# A nanobody against (d)CMP kinase: reading the interface through its mutations

The target was (d)CMP kinase from Alphaproteobacteria, or possibly one domain of it: MTNTYSTLLIFGTSHAGKSTLATRIGKDLGWPALSTDKMGRHPGRPWPSVRKQVAEFYSKLSEETIYWFLRVHHENMWPHLKDRISTASQSGSGCVIEGSALRPEFIAEMQLPRTLTVGLYASNAFLRQRMEAESLYSDQDEPTKQLIEKFIRRSLTDNDNIVEAATRYGLPLIDVSDPSFLGVEADRLVEKLRQ

The starting binder was a nanobody (VHH): QWQLVESGGGLVQAGGSLRLSCTASGFLMSNYTAGWYRQTAGNEREWVAFIFNKGMTYYADSVKGRFTISRDNAKNTVYLQMNSLKPEDTAVYYCAAKNLDFLLQETYWGQGTPVTVSS

The predicted pose of the binder on its target:
């Protein structure tokens, strides 16, 4: 029996709900769900605890430089990710791959048989609220709040750039700003993938 | 029986302004991401600006601060206000409406409206 699709790629910025969606779909289809976030190292979120070098990174660098560093990190990851995606696409055995390093402009250059690609995006308010809740922002001292704010702004910038690139290349986008719709979108994706 | 019709192109001197319009029939523009592309002879179309159905706007670096995209849902129309025009802006300008849903992906294109910016 041959399905039309055997690979799902999910892109989107930090806190857009990629791993939740990937886990749900992987469970429903019996497919492994793989995260690109485990394939490289970069300054991470400045919570729940923060290393000195991460604090220095967010406190001393401009928003522009912080975002530039993220993009360089994704560019350096891409040759390895490209190989992993190509292997999964060709194997036919079912796989969900998610992560912010799956840049729309990189994916758009690939020819990927049996692969569905979707991007998750959300409103600035939704992403901010999620990151503030996770970081316990309101409980933090002022220096820590400033680190968290820099990370939030990096993520909002990344969300905008992902949306712009996906639109340029005609890649599908799912608005996840209302989490009550995520289950509906997961069901729609599972139905498409089973065809 | 869908259609996108551009208007407002023409000849203008450098430093001048033009306002392009794109009106949809056969579908509601408000349900789509609308945008403008431009193309010079022998080159691929390049994007200029997008406006999403929820109002977010995006611009190419070459036009930021000079061009403004907007929409009027009551008239089913998207506009591109082009100020401080340069000879490099000379191109055929195309309107596009994109549905980016993974089940219903489609793009409608207009026929194009030429813009010439003389030095």
């Amino acid at each position: 029996m041959t399905n039309t699709y055997s690979t799902l790629l999910i892109f989107g910025t930090s806190h857009a709900g990629k791993s939740t969606l990937a886990t749900r779909i992987g469970k429903d289809l019996g497919w492994p769900a793989l995260s690109t976030d485990k394939m490289g190292r970069h300054p991470g979120r400045p919570w729940p605890s923060v290393r000195k070098q991460v604090a220095e990174f967010y406190s001393k660098l401009s928003e522009e430089t912080i975002y530039w560093f993220l993009r360089v990190h994704h560019e350096n990851m891409w040759p390895h990710l490209k190989d992993r995606i190509s292997t999964a696409s060709q194997s036919g055995s079912g796989c969900v791959i998610e992560g912010s390093a799956l840049r729309p402009e990189f994916i758009a250059e690939m020819q990927l048989p049996r692969t569905l690609t979707v991007g998750l995006y959300a409103s600035n308010a939704f992403l901010r609220q999620r990151m503030e809740a996770e970081s316990l922002y309101s409980d933090q001292d002022e220096p820590t709040k400033q680190l968290i704010e820099k990370f939030i702004r990096r993520s909002l910038t990344d969300n905008d750039n992902i949306v712009e690139a996906a639109t340029r290349y005609g890649l599908p986008l799912i608005d996840v700003s209302d989490p009550s719709f995520l289950g509906v979108e997961a069901d729609r994706l599972v139905e498409k993938l089973r065809q | 029986q869908w259609q996108l019709v551009e208007s407002g192109g023409g000849l203008v001197q450098a430093g001048g302004s033009l306002r392009l319009s794109c009106t949809a029939s056969g579908f509601l523009m408000s349900n789509y991401t609308a945008g403008w592309y431009r193309q010079t002879a022998g080159n691929e179309r390049e994007w200029v600006a997008f406006i999403f159905n929820k109002g977010m706007t995006y611009y190419a670096d070459s036009v930021k601060g000079r061009f403004t995209i907007s929409r009027d849902n009551a008239k089913n129309t998207v506009y591109l206000q082009m100020n401080s025009l340069k000879p490099e802006d000379t191109a055929v300008y195309y309107c596009a409406a994109k549905n980016l849903d993974f089940l219903l992906q489609e793009t409608y294109w207009g026929q194009g409206t030429p813009v010439t910016v003389s030095s």

Residues are numbered sequentially along each chain, not by an antibody scheme. Every structure and outcome described here was predicted by computation, and none was measured in an experiment.

## The site

One side of the site was a target helix carrying Asp160, Val163, Glu164, Thr167 and Arg168. The binder's CDR2 loop covered it with Phe50, Phe52 and Tyr58, joined by Trp47 from the framework. Nearby, binder Met56 rested against target Tyr121, and binder Lys54 formed a salt bridge with target Asp175.

CDR3 occupied the other side, where the target's Gly170 to Pro172 loop led into a strand beside the helix bearing Arg188, Leu189 and Lys192. Binder Leu100 made a backbone hydrogen bond with that strand, while Asp101, Phe102 and Leu103 reached the helix.

Each design was compared with the reference, meaning the best design up to that point, which was initially the starting nanobody.

## The aromatic residues of CDR2

The Y58F/L103D design was predicted to be tolerated, ranking about level with the reference, which stayed in place. Binder Phe58 touched target Asp160 and Val163 as the tyrosine had, suggesting that the hydroxyl added little. Binder Leu103 had lain against target Arg188 and Lys192, whereas Asp103 kept only Lys192 and formed a salt bridge with it. Binder Phe102 also picked up target Leu116. Gains and losses may have cancelled, but neither mutation was examined alone.

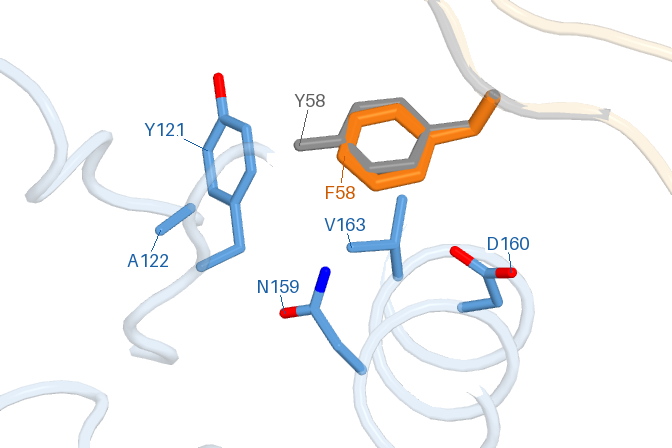
Y58F near target Tyr121, Asp160 and Val163, with the old binder laid onto the new pose, the old side chain in gray, the new one in orange and target residues in blue. Only one of the repeated predictions is pictured each time, with dashes for its possible hydrogen bonds; the text counts only contacts that most of the models share.

With F52E, the modelled interface deteriorated severely. Binder Phe52 had covered target Val163, Thr167 and Leu173, a largely nonpolar patch between helix and strand. The glutamate variant could not be placed reliably on the target, so its contacts were unknown. A likely explanation is the cost of stripping water from a carboxylate where no positive partner compensates for it.

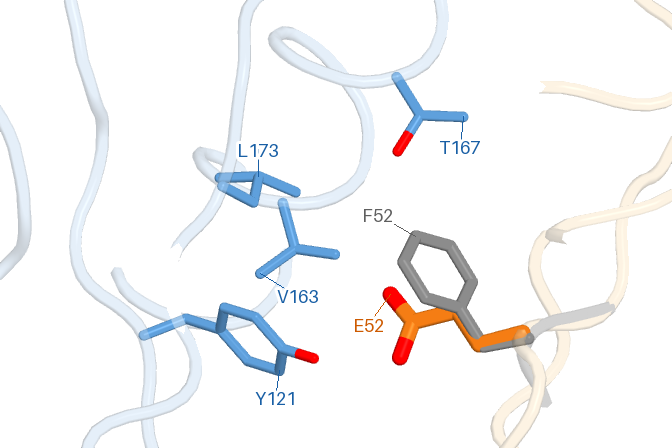
F52E laid onto the earlier design's pose, beside target Tyr121, Val163, Thr167 and Leu173.

## The hydrophobic residues of CDR3

Predicted affinity was lower for F102V. Binder Phe102 had sat in a pocket lined by target Val118, Pro172, Ile174 and Leu189, together with Arg188 and Lys192, whose long side chains are nonpolar up to their charged tips. Valine touched Pro172, Leu189, Lys192 and now Leu116, but lost Val118, Ile174 and Arg188. The short, branched side chain probably left part of the pocket empty.

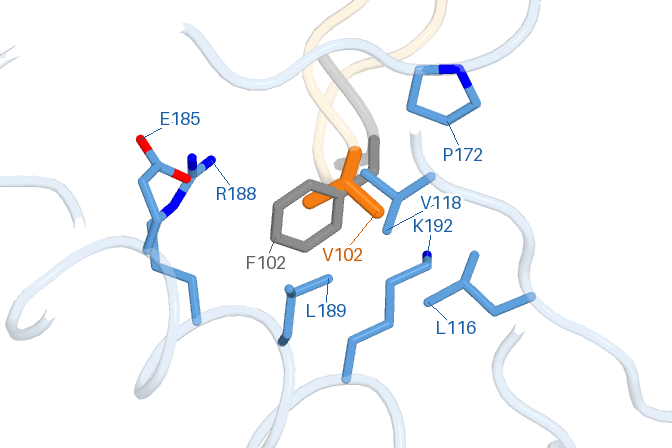
F102V among target Leu116, Val118, Pro172, Arg188, Leu189 and Lys192.

F102L was also predicted to be damaging. The leucine reached target Leu116, Arg188, Leu189 and Lys192, but lacked the ring's contacts with Val118, Pro172 and Ile174. A new hydrogen bond from binder Lys98 to the backbone of target Arg168 did not make up the difference. Both aliphatic replacements missed Val118 and Ile174, which suggests that this pocket rewarded the reach and flat shape of the ring as well as its hydrophobicity.

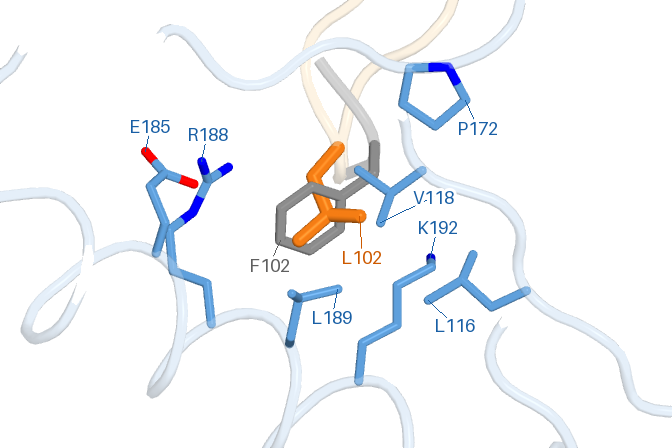
F102L with target Leu116, Val118, Pro172, Arg188, Leu189 and Lys192 around it.

L100W gave a much lower predicted affinity. Binder Leu100 had nestled against target Thr167 and Gly170 while its backbone bonded to that of Leu173. With tryptophan, no dependable arrangement of the complex emerged. A backbone hydrogen bond requires the chains to approach closely, and a side chain that fitted the adjacent surface poorly may have disturbed that approach.

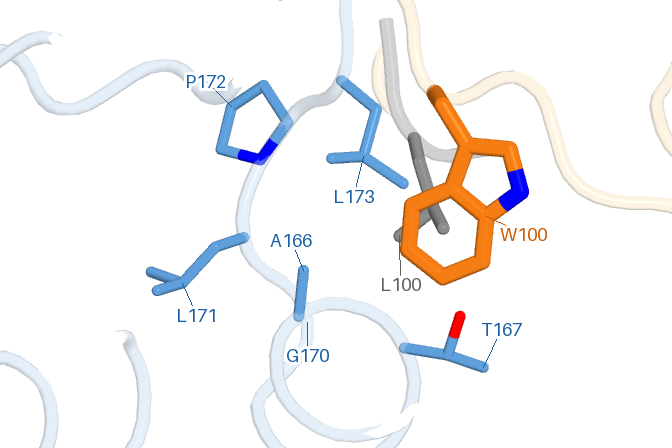
L100W next to target Thr167, Gly170, Pro172 and Leu173.

## CDR1 and CDR2 away from the contact surface

The modelled interface improved with N53P, and this design became the reference. Neither asparagine nor proline at binder position 53 made a lasting contact with the target, so contacts did not explain the gain. Proline restricts backbone rotation and may have steadied CDR2 next to Phe52, although that remains an inference.

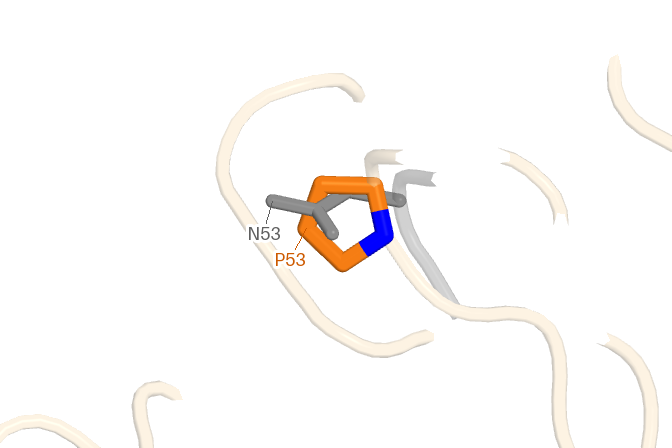
N53P in the binder, with no target residue close enough to be drawn.

L28T/A34M was predicted to be advantageous, and both mutations joined N53P in the reference. These CDR1 positions had no persistent contact with the target before or after the change, again leaving the result without a direct explanation. Position 34 commonly points into a nanobody's core, where methionine could fill more space than alanine, and threonine could suit an exposed position 28. Neither mutation could be credited separately.

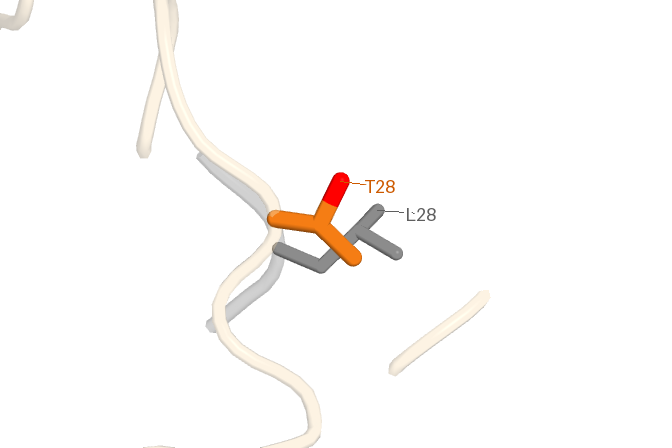
L28T in the binder, with no target residue within drawing range.

## Contacts across CDR2 and CDR3

For Y58R/F102M, predicted affinity was far lower than for the reference. Binder Arg58 formed a salt bridge with target Asp160 but gave up the tyrosine's contact with Val163. Binder Met102 retained target Pro172, Arg188 and Leu189 while losing Val118, Ile174 and Lys192. Binder Phe52 also drew away from target Leu173 and from Tyr121, which it had touched in the reference. The loss at position 102 resembled those seen with valine and leucine, but its share of the damage could not be isolated.

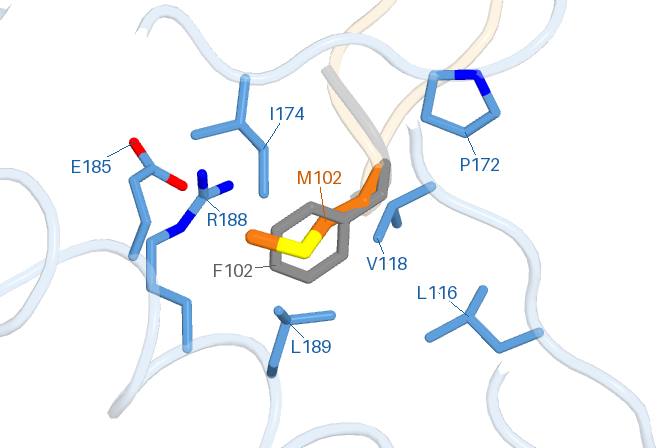
F102M amid target Val118, Pro172, Ile174, Arg188 and Leu189.

K54Y/Q105P caused the modelled interface to deteriorate sharply. Binder Tyr54 only grazed target Asp175, where lysine had formed a salt bridge. Binder Gln105 had leaned on target Pro172, whereas Pro105 had no stable partner. A hydrogen bond gained between binder Trp47 and target Glu164 did not rescue the design. Proline lacks a backbone NH and might have distorted CDR3, though either mutation could have been responsible.

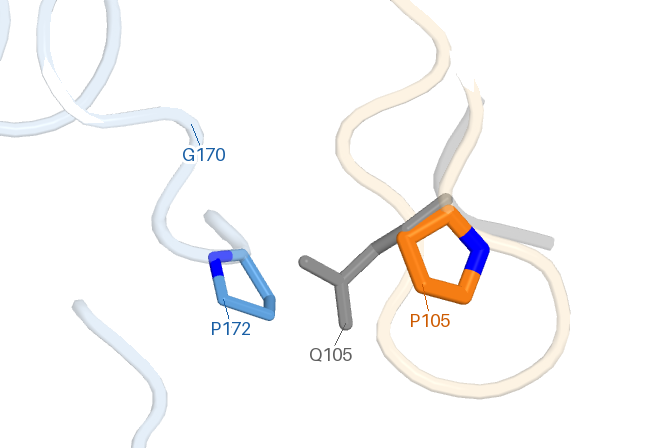
Q105P beside target Gly170 and Pro172.

The F50T/L103I pair was predicted to be highly damaging. Binder Phe50 had spanned target Thr167 and Arg168, but the smaller threonine hardly reached Thr167. Binder Ile103 merely brushed target Arg188 and Lys192, against which leucine had rested. Both loops therefore lost contact. Since position 103 had accepted aspartate in another design, the missing ring was the more plausible cause, though not a demonstrated one.

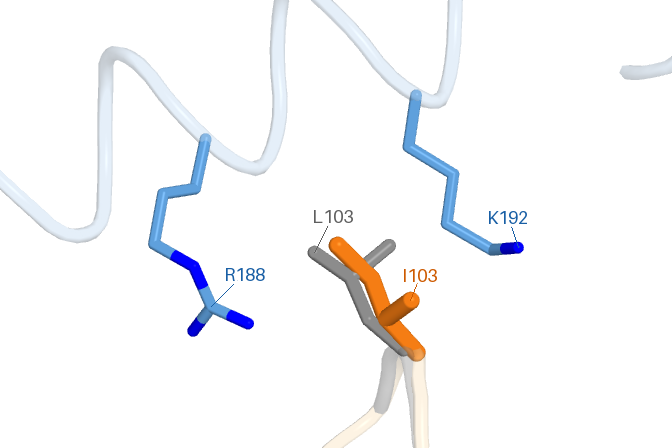
L103I facing target Arg188 and Lys192.

Predicted affinity fell steeply with L100V/F102T. Binder Leu100 had fitted against target Thr167 and Gly170, and binder Phe102 had filled the neighbouring pocket, but the variant's position on the target was too uncertain for contacts to be read. Both replacements were smaller and branched close to the backbone, and threonine added a polar hydroxyl. Together they probably removed much of the nonpolar surface that held CDR3 in place.

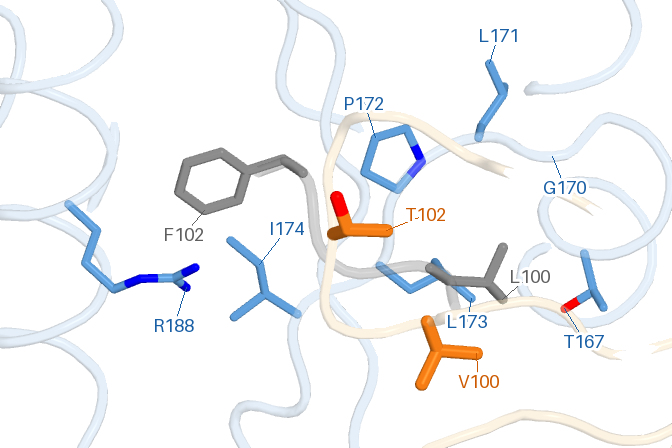
L100V/F102T laid onto the earlier design's pose, with target Thr167, Gly170, Pro172, Leu173, Ile174 and Arg188.

## Binder position 58 and the Asp160 end of the helix

Predicted affinity was higher with Y58L, which was carried into the reference. Binder Leu58 kept the contacts with target Asp160 and Val163 and added Glu164. Elsewhere, binder Phe50 gained target Glu164, and binder Lys98 settled against target Thr167. In exchange, binder Phe52 lost target Tyr121 and Leu173, and the salt bridge from binder Lys54 to target Asp175 disappeared. The more compact leucine may have let the nanobody sit better on the helix, at some cost along the strands.

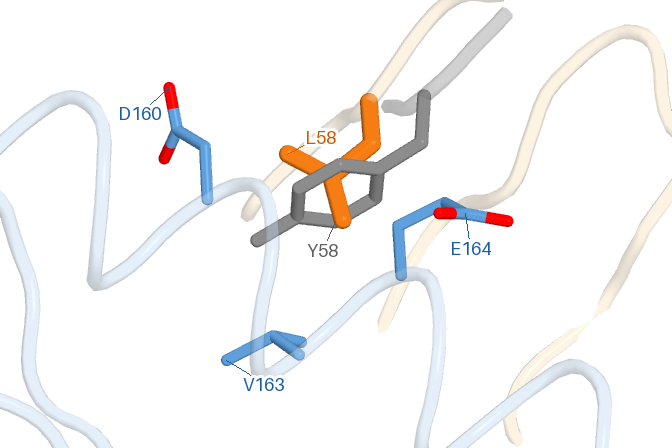
Y58L against target Asp160, Val163 and Glu164.

Under L58W/L103Q, the modelled interface deteriorated greatly. Binder Trp58 touched target Tyr121, Asp160 and Val163 and hydrogen-bonded to Asp160, but lost Glu164. Binder Gln103 traded the leucine's contact with target Lys192 for a hydrogen bond to Arg188. The strand contacts of binder Phe52 and Lys54 returned, while binder Trp47 and Phe50 both lost target Arg168. This pattern hinted that the fit along the helix mattered more than those strand contacts, although the effects of the two mutations could not be separated.

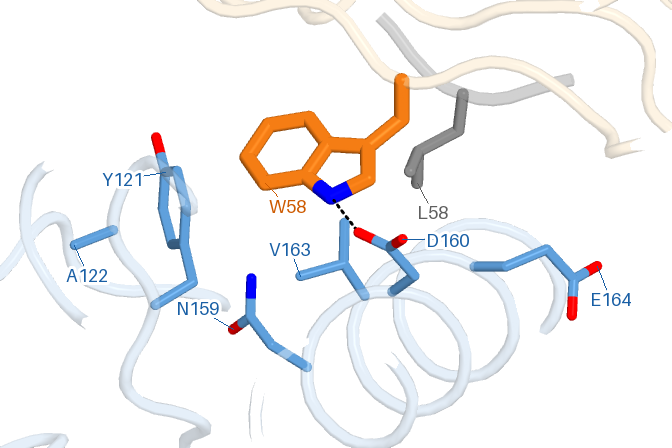
L58W near target Tyr121, Asp160, Val163 and Glu164.

## Around the target's Gly170 loop and Arg188

F50D/Q105F was predicted to be severely damaging. Binder Phe50 had covered target Glu164, Thr167 and Arg168, whereas aspartate made only a glancing contact with Thr167. Binder Phe105 extended the glutamine's contact with target Pro172 to Gly170 and Leu171. Binder Phe52 regained target Tyr121, and Lys54 its salt bridge, but binder Trp47 lost target Arg168, and binder Lys98 lost its hydrogen bonds to the backbone of target Thr167 and Arg168. As with F50T/L103I, removal of the ring was a plausible but unproven cause.

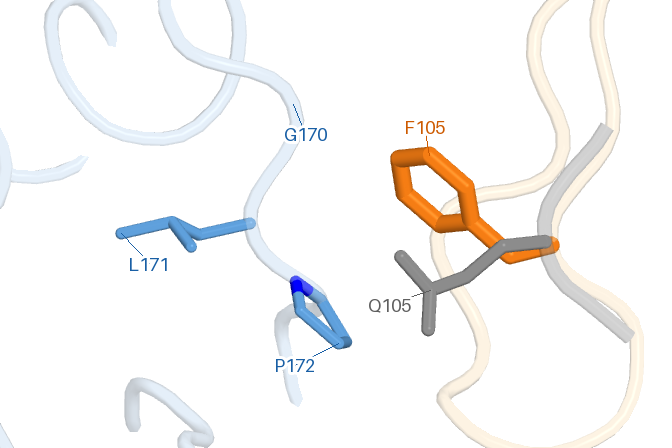
Q105F alongside target Gly170, Leu171 and Pro172.

D101W left predicted affinity far below that of the reference. Binder Asp101 had formed a salt bridge with target Arg188, and the tryptophan variant yielded no trustworthy model of the complex. The mutation removed a charge and added bulk between binder Leu100 and Phe102, and either change could have unsettled the loop.

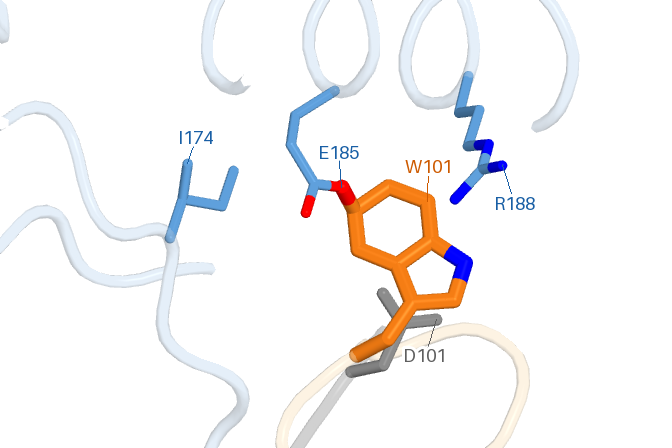
D101W near target Ile174, Glu185 and Arg188.

With L100G, the modelled interface deteriorated drastically. Glycine had no side chain to replace the leucine's contacts with target Thr167 and Gly170, and the binder's placement became uncertain. Its backbone could in principle still bond to target Leu173, but glycine also makes a loop more flexible. Since tryptophan had fared poorly too, the position appeared to need a side chain of fitting size and shape.

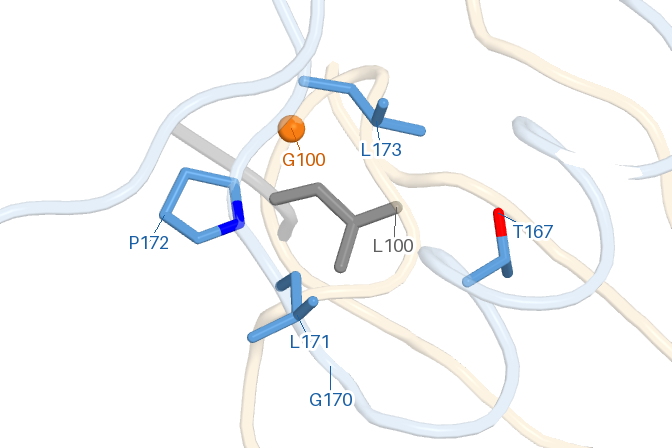
L100G laid onto the earlier design's pose, beside target Thr167, Gly170, Pro172 and Leu173.

## The whole interface

The best design overall carried L28T/A34M/N53P/Y58L. Its interface was modelled with confidence, and its predicted affinity was far higher than that of the starting nanobody.

Its sequence was: QWQLVESGGGLVQAGGSLRLSCTASGFTMSNYTMGWYRQTAGNEREWVAFIFPKGMTLYADSVKGRFTISRDNAKNTVYLQMNSLKPEDTAVYYCAAKNLDFLLQETYWGQGTPVTVSS

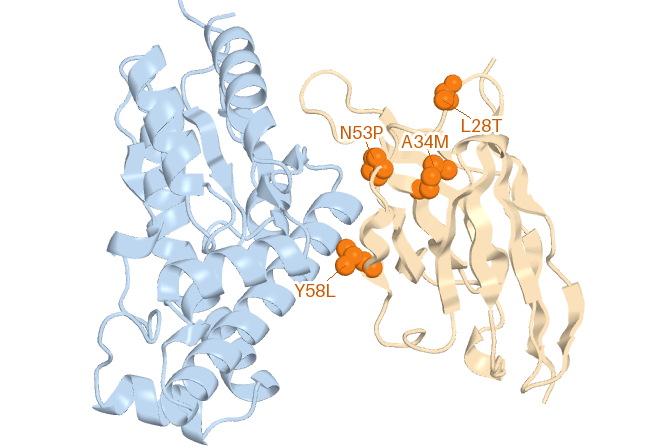
The whole final complex, with the target in pale blue, the binder in pale orange and the side chains that differ from the start as orange spheres.

In CDR3, the predictions favored a medium-sized hydrophobic residue, Leu100, against target Thr167 and Gly170, with its backbone bonded to target Leu173. They also favored acidic Asp101 opposite target Arg188, and aromatic Phe102 reaching target Val118 and Ile174. In CDR2, they favored nonpolar cover for the target helix: Phe52 over Val163 and Thr167, compact Leu58 beside Asp160 and Glu164, and probably Phe50, which was changed only alongside other mutations. Away from the target, they preferred Pro53 and the combination of Thr28 and Met34.

The predictions argued against an acidic residue at binder position 52, smaller side chains at 102, either extreme of size at 100, and tryptophan in place of Asp101. New salt bridges and hydrogen bonds did not rescue designs that also lost nonpolar contact in the pocket or along the Val163 to Arg168 helix, so close hydrophobic fit in those two places appeared to be the feature most worth preserving.